Designing a minibinder against a 3-demethylubiquinone-9 3-methyltransferase domain

The target is a protein annotated as containing a DNA-binding 3-demethylubiquinone-9 3-methyltransferase domain. The site spans several of its strands and the surrounding loops, mixing aromatic side chains and methionines with polar groups.

Target sequence: MKLIPFLGFNGDTHEAMAFYARALGGKVVSEMKYADMPAGPDMEGDACGGYSPRPEHVAHCQVEAGGAILMAADGPPAQGPCATTINVDVDSVEEAERVFAALAEGGQVQMPLAETFWARRWGMLVDRYGKPWMVNCMKPMDGGH

The starting binder is a helical protein of 94 residues: SSEEYRRRMEEILDELLELTEEKDMEGISRIIESASEEDLRDLIEEIARRGDSSPAASFIRILLRVALMRKRGDEAYKGVLFGALQFYGEVFLR

Structure prediction before any mutation:
Amino acid sequence: MKLIPFLGFNGDTHEAMAFYARALGGKVVSEMKYADMPAGPDMEGDACGGYSPRPEHVAHCQVEAGGAILMAADGPPAQGPCATTINVDVDSVEEAERVFAALAEGGQVQMPLAETFWARRWGMLVDRYGKPWMVNCMKPMDGGH
Amino acid sequence: SSEEYRRRMEEILDELLELTEEKDMEGISRIIESASEEDLRDLIEEIARRGDSSPAASFIRILLRVALMRKRGDEAYKGVLFGALQFYGEVFLR
């Protein structure tokens, strides 16, 4: 089981994650901008409405420090202030179901735990203390060896 | 024909957008999991051609790219995915 915090920003991901890497004695091990994502045209530019992420913004950033992992990205402008979401990465469907049910007790299920194209089980919840969680039991990637 | 193929891509995209509004991630996943790499690229191109700036289009555009990254073995897909899912939760699952 791994607990992987996901940090949402509105344009500060690159600078914030570099700061966290220094403070934690770790490294930025991966970073990708929305403009560099595979296939297709760029995201809509500076369009009104603000639901499209900016091409120059960070789509993914990961810091590793002492075996711990942080993940972050810049959300689209209209998303507003971002909460930290904790992802529970588990190795079995049984564990995913047990953990999800336990965290959801007295809280609110946002997405019931179910199979998705990326996970044998995935779900979203807000616990009884108002904290958001995701639970994932990930599938192998198709192109991995 | 290529006209029939394009119409099919447009129908698939319309269904993905509708399923997003309906909060049916299992339905979205069945469509994406059955799609070839070529289909994913063509869907990404089709949604970009529409110029659709809706929250559903923004989410599906990113999710299709996550699926493509996964088919190519790009480990960076997880961070992109988690950002998209947080956005989905805040906009659609309030």

All structures and binding outcomes here come from computer models rather than measurements. Each mutant is built from the best design so far and compared with it.

1. After M25T/I44Y/G51H/F87L, does binding go down? Prediction: yes, sharply. Binder Phe87 lies against target Tyr51, Pro76 and Gln79, whereas leucine reaches only Pro76. Binder Thr25 loses methionine's contacts with target Trp118 and Trp122. Both losses may matter, although the mutations cannot be separated. The starting design stays.

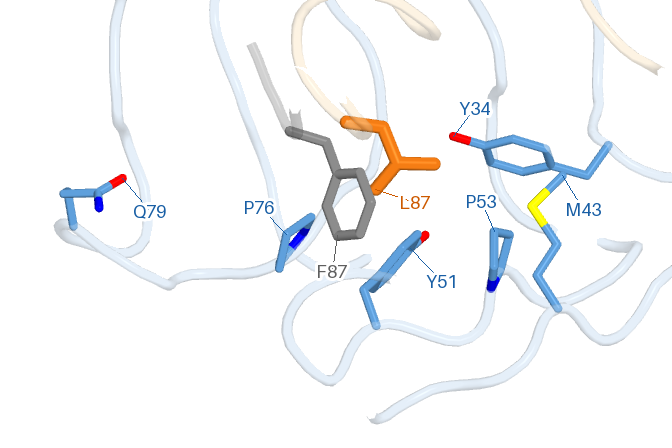
F87L near target Tyr51, Pro76 and Gln79, with the old side chain gray, the new one orange and target residues blue. In every panel, a dashed line is a polar contact in that particular model; the text goes by what most predictions agree on, which may be fewer bonds.

2. Does S58H bring stronger binding? Prediction: yes, binding strengthens. In binder helix 4, histidine keeps serine's hydrogen bond to the target Tyr51 backbone and also reaches Pro53 and Pro76. Binder Ser53 gains a backbone hydrogen bond with that tyrosine. The ring plausibly fills space that serine leaves empty, and S58H is carried forward.

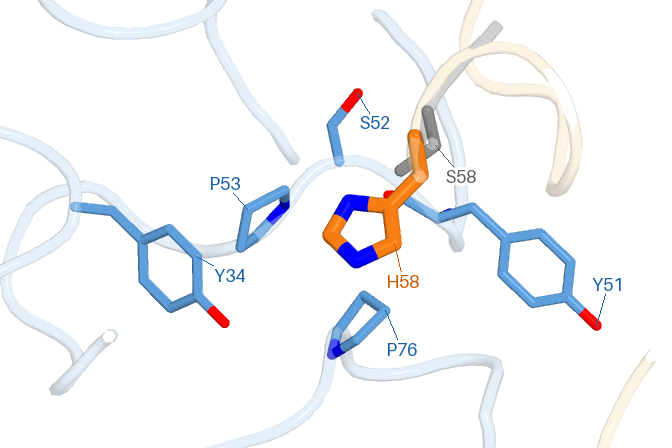
S58H with target Tyr51, Pro53 and Pro76.

3. Is E26Q a downgrade? Prediction: no, essentially a lateral move. Glu26, in binder helix 2, has no lasting target contact in the current model, while glutamine touches target Ala114. Neither the charge nor this small contact seems important, and Glu26 stays.

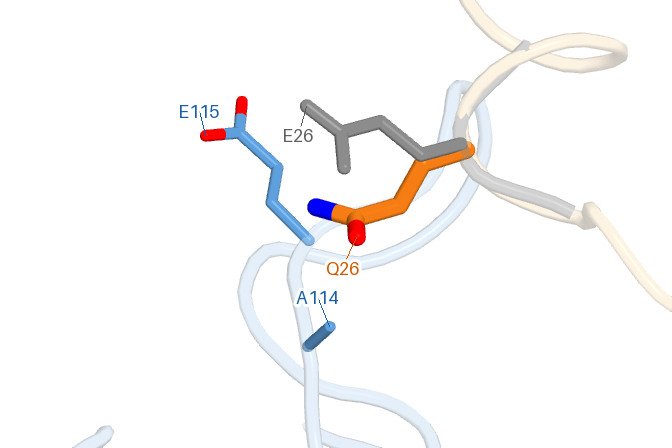
E26Q beside target Ala114 and Glu115.

4. How would R65Y/F82L/L85M/R94M change engagement with the target? Prediction: it remains about the same. Binder Tyr65 trades arginine's hydrogen bonds to the backbone of target Pro38 and Gly40 for packing against Pro38. Binder Leu82 loses target Met71, while Met85 keeps leucine's partners. Gains and losses may cancel, and nothing is adopted.

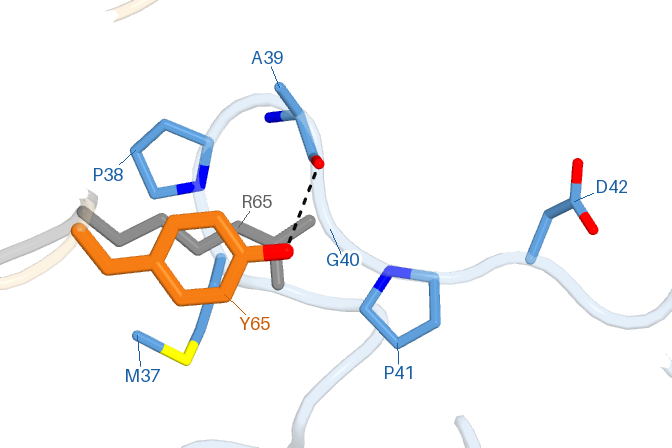
R65Y along the target loop from Met37 to Asp42.

5. Is K78E/Q86H/E90F/V91W worth pursuing for binding? Prediction: no, it binds less well. Binder Phe90 finds new neighbors, including target Met124 and Pro132, but gives up glutamate's hydrogen bond to the Ala83 backbone. Binder Glu78 sits near the like charge of target Asp89, while His86 preserves glutamine's hydrogen bonds. Added packing apparently cannot offset the costs.

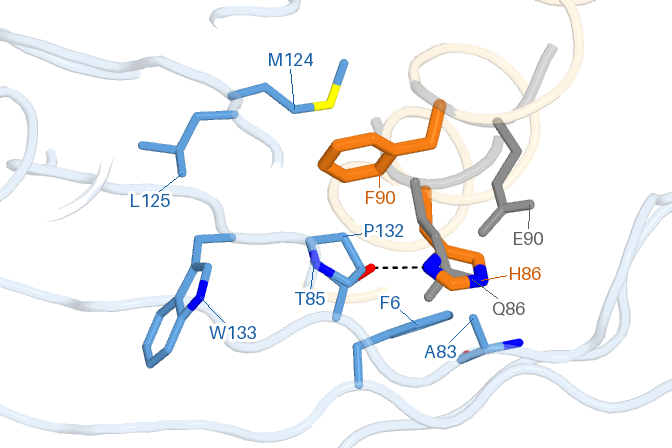
E90F and Q86H with target Phe6, Ala83, Thr85 and Met124.

6. What is the effect of I32W/E33D/R61Y/G73Q on binding? Prediction: strongly negative. Binder Glu33 and Arg61 form salt bridges with target Lys139 and Asp42, respectively, and both disappear. Binder Tyr61 instead hydrogen-bonds to the backbone of target Ala39 and Gly40. The lost charge pairs could contribute, though no mutation is isolated.

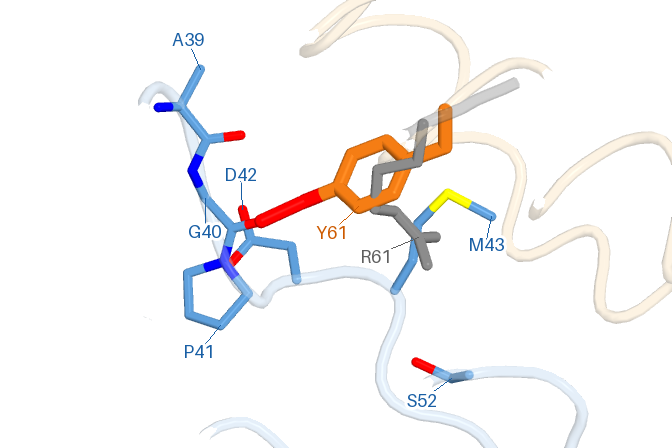
R61Y near target Ala39, Gly40, Asp42 and Met43.

7. Does binding fall after A48K/A67E/K71D/Q86M? Prediction: yes, a long way. Binder Met86 cannot reproduce glutamine's hydrogen bonds to target Thr85 and the Ala83 backbone. Binder Glu67 gains a hydrogen bond to target His145 but puts a charge against Phe117, where alanine sat. Either change could be costly.

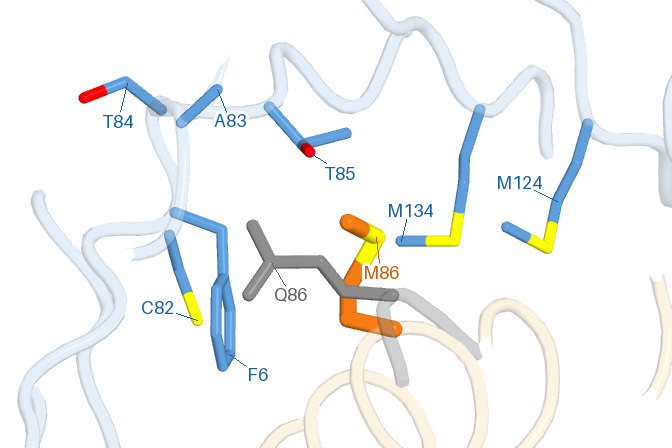
Q86M among target Phe6, Ala83 and Thr85.

8. Does S29E/I32M/H58M/Q86W strengthen binding? Prediction: no, it weakens greatly. The mutant cannot be placed reliably on the target, so its contacts are unknown. The original binder residues Ser29, His58 and Gln86 hydrogen-bond to the backbone of target Phe117, Tyr51 and Ala83, respectively, so several anchors may be disturbed together.

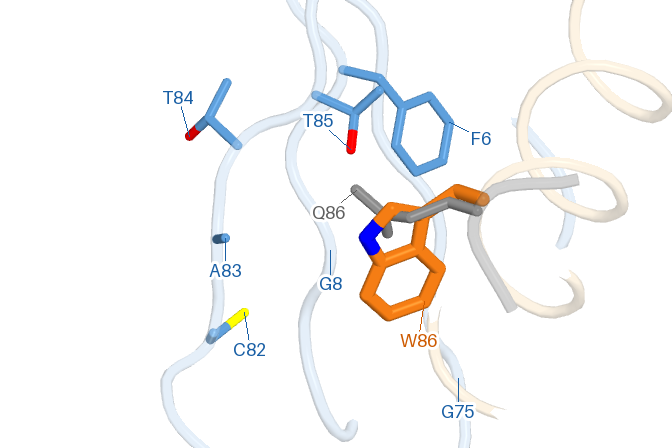
Q86W with target Phe6, Ala83 and Thr85.

9. Should G51K/R65F/A76R/K78R be considered a downgrade? Prediction: no, an upgrade. Lys51, in a binder loop, forms a salt bridge with target Asp42, where glycine offered no steady contact. Binder Phe65 exchanges arginine's hydrogen bonds for a nonpolar seat against target Met32, Met37 and Pro38. Binder Arg76 also meets Met32, and Arg78 retains target Met138. The credit cannot be divided here, and all four are carried forward.

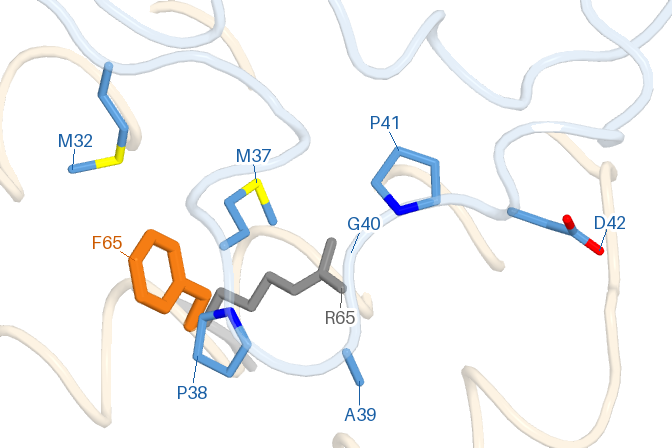
R65F with target Met32, Met37 and Pro38.

10. How would R76Q/L85M/F87W/E90K alter engagement? Prediction: it becomes much weaker. Binder Lys90 loses glutamate's hydrogen bonds to target Gln79 and the Ala83 backbone, and binder Trp87 no longer touches Gln79. Binder Met85 keeps its neighbors, as in mutant 4, making positions 87 and 90 likelier suspects.

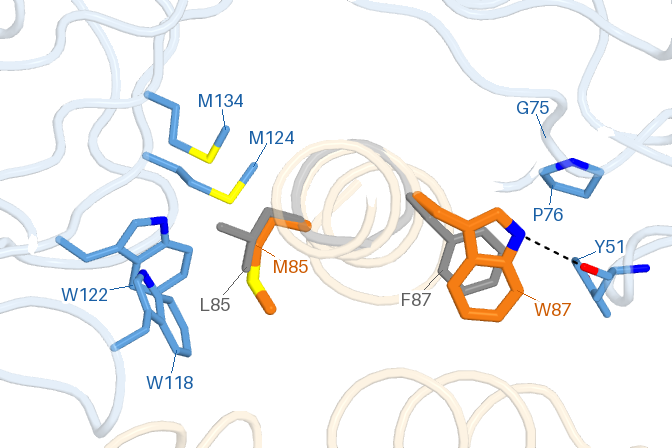
L85M and F87W with target Tyr51, Pro76, Trp118 and Trp122.

11. Is I32T/S54A/F82M/E90R worth pursuing? Prediction: no, it binds far worse. Binder Met82 loses the ring's contact with target Met71, though Leu82 does too in the level mutant 4. Binder Arg90 moves its hydrogen bonds to target Gln110 and Trp133, and Thr32 offers target Phe117 less nonpolar surface. The cause may be shared.

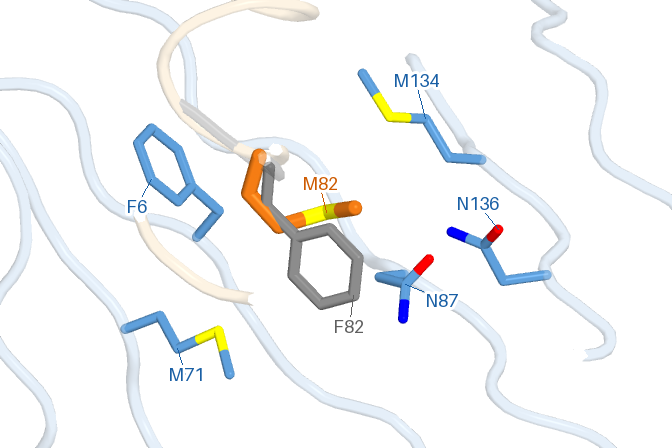
F82M near target Phe6, Met71, Asn87 and Met134.

12. What does M25F do to binding? Prediction: neutral. In binder helix 2, phenylalanine keeps methionine's contacts with target Trp118 and Trp122 and adds Met111, while binder Phe82 loses target Met134. Either large nonpolar side chain seems adequate, and Met25 stays.

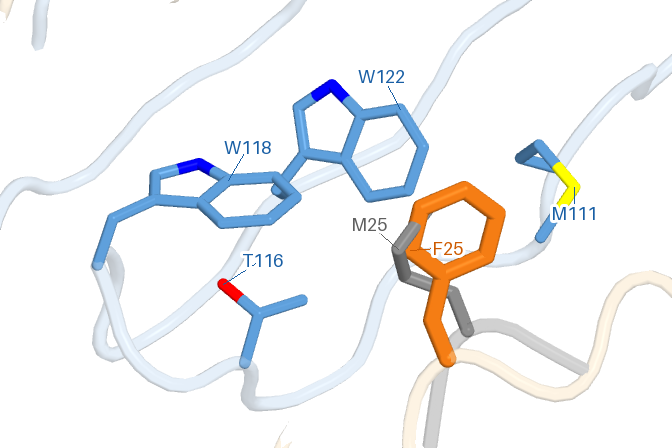
M25F against target Met111, Trp118 and Trp122.

13. Does G73I lower binding? Prediction: yes, it goes down. Gly73, in a binder loop, only grazes target Met141 and Gly143, whereas isoleucine rests against Met141. That gain does not explain the result; perhaps the turn needs glycine's backbone freedom.

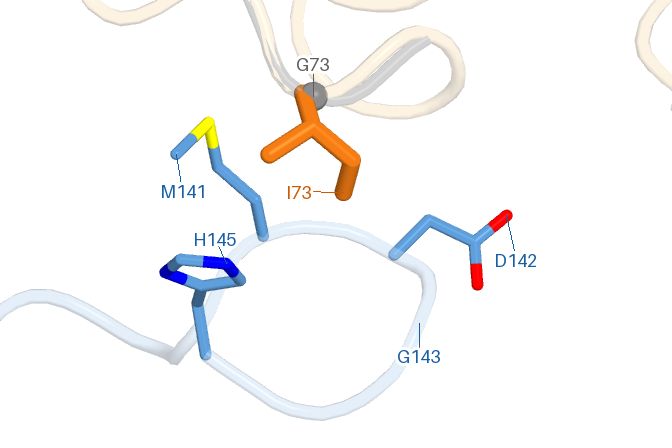
G73I beside target Met141 and Gly143.

14. Does M25Q/S29H/L63S/R94Q give stronger binding? Prediction: no, far weaker. Binder His29 adds a hydrogen bond to the target Thr116 backbone, but binder Gln25 loses target Trp118, and Ser63 scarcely reaches Phe117, which leucine contacted. Stripping nonpolar cover from these target rings probably outweighs the new bond.

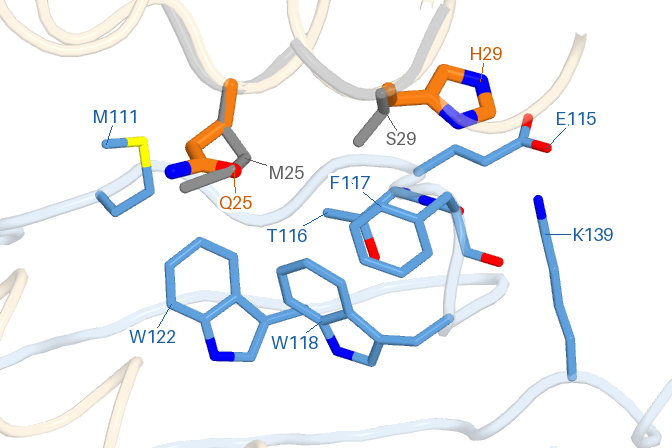
S29H and M25Q with target Thr116, Phe117, Trp118 and Trp122.

15. Is F65L a step down? Prediction: yes, a downgrade. In binder helix 4, leucine keeps target Met37 but loses Met32 and Pro38. Being nonpolar is apparently insufficient: phenylalanine's broad ring spans this patch, and leucine falls short.

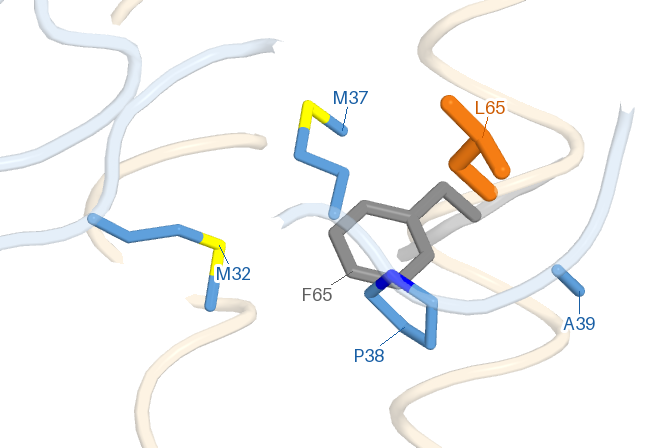
F65L with target Met32, Met37 and Pro38.

16. How would K71Y affect engagement? Prediction: it weakens. Lys71, at the end of binder helix 4, makes a salt bridge with target Asp142, which tyrosine only brushes. The positive charge likely matters at this edge of the site.

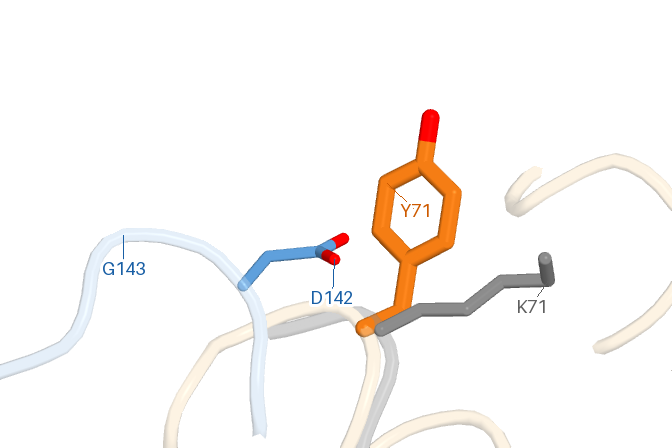
K71Y near target Asp142 and Gly143.

17. Is V91Y worth pursuing for binding? Prediction: no, it binds worse. In binder helix 5, valine and tyrosine both touch target Tyr51, so the bulk brings no new partner. Binder Leu93 loses its backbone hydrogen bond to target Gln110, but the contacts offer no clear explanation.

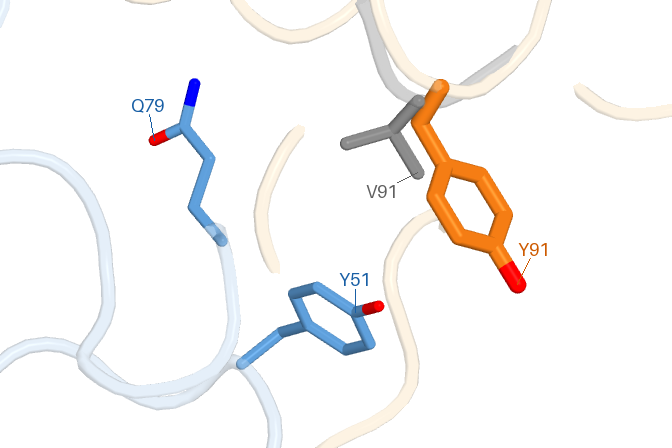
V91Y beside target Tyr51 and Gln79.

18. What is the effect of L85K on binding? Prediction: strongly negative. Leu85, in binder helix 5, nestles among target Trp118, Trp122 and Met134, and lysine retains only Met134. A charge probably suits this hydrophobic pocket poorly, whereas methionine preserves these contacts in mutants 4 and 10.

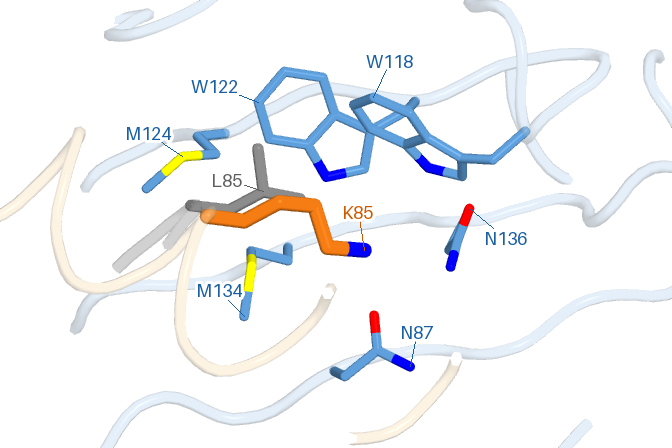
L85K among target Trp118, Trp122 and Met134.

19. After H58M, does binding go down? Prediction: yes, steeply. Methionine still touches target Pro53 and Pro76 but loses Tyr34. Binder Ser53 and Glu90 also lose their hydrogen bonds to target Tyr51 and Gln79, respectively. Since histidine beats serine too, its flat, polar ring may help organize this region.

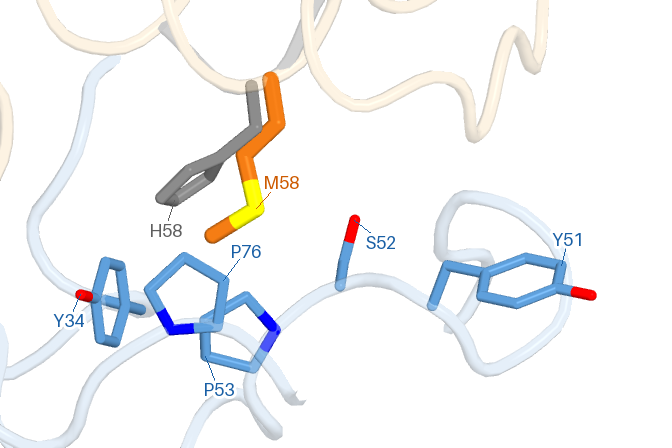
H58M with target Tyr34, Tyr51, Pro53 and Pro76.

The best design overall is mutant 9, carrying G51K/S58H/R65F/A76R/K78R. It is predicted to bind far better than the starting design, with a confidently modeled interface.

Final sequence: SSEEYRRRMEEILDELLELTEEKDMEGISRIIESASEEDLRDLIEEIARRKDSSPAAHFIRILLFVALMRKRGDERYRGVLFGALQFYGEVFLR

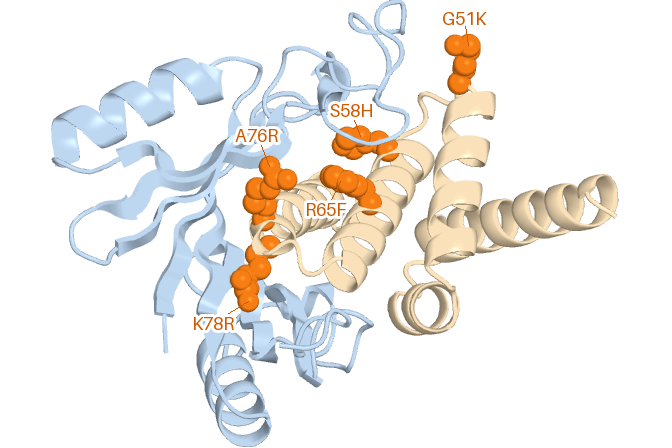
The final complex, with the target pale blue, the binder pale orange and side chains that differ from the start as orange spheres.

What does this target want from a binder? The predictions favor histidine at binder position 58, against target Tyr34, Pro53 and Pro76, and phenylalanine at 65, across target Met32, Met37 and Pro38. They favor nonpolar side chains at binder positions 25 and 85, beside target Trp118 and Trp122, and lysine at 71, paired with target Asp142.

Other preferences are less certain because they rest on combined mutations. The modeled interface uses binder Ile32 and Leu63 around target Phe117, with binder Phe82 and Phe87 supplying further packing. Binder Gln86 and Glu90 hydrogen-bond around target Ala83, and binder Glu33 and Lys51 pair with target Lys139 and Asp42, respectively.

The predictions discourage a charge at binder position 85, a smaller nonpolar group at 65, methionine at 58, and extra bulk at Gly73 or Val91. In these models, a new contact alone is no guarantee of stronger binding.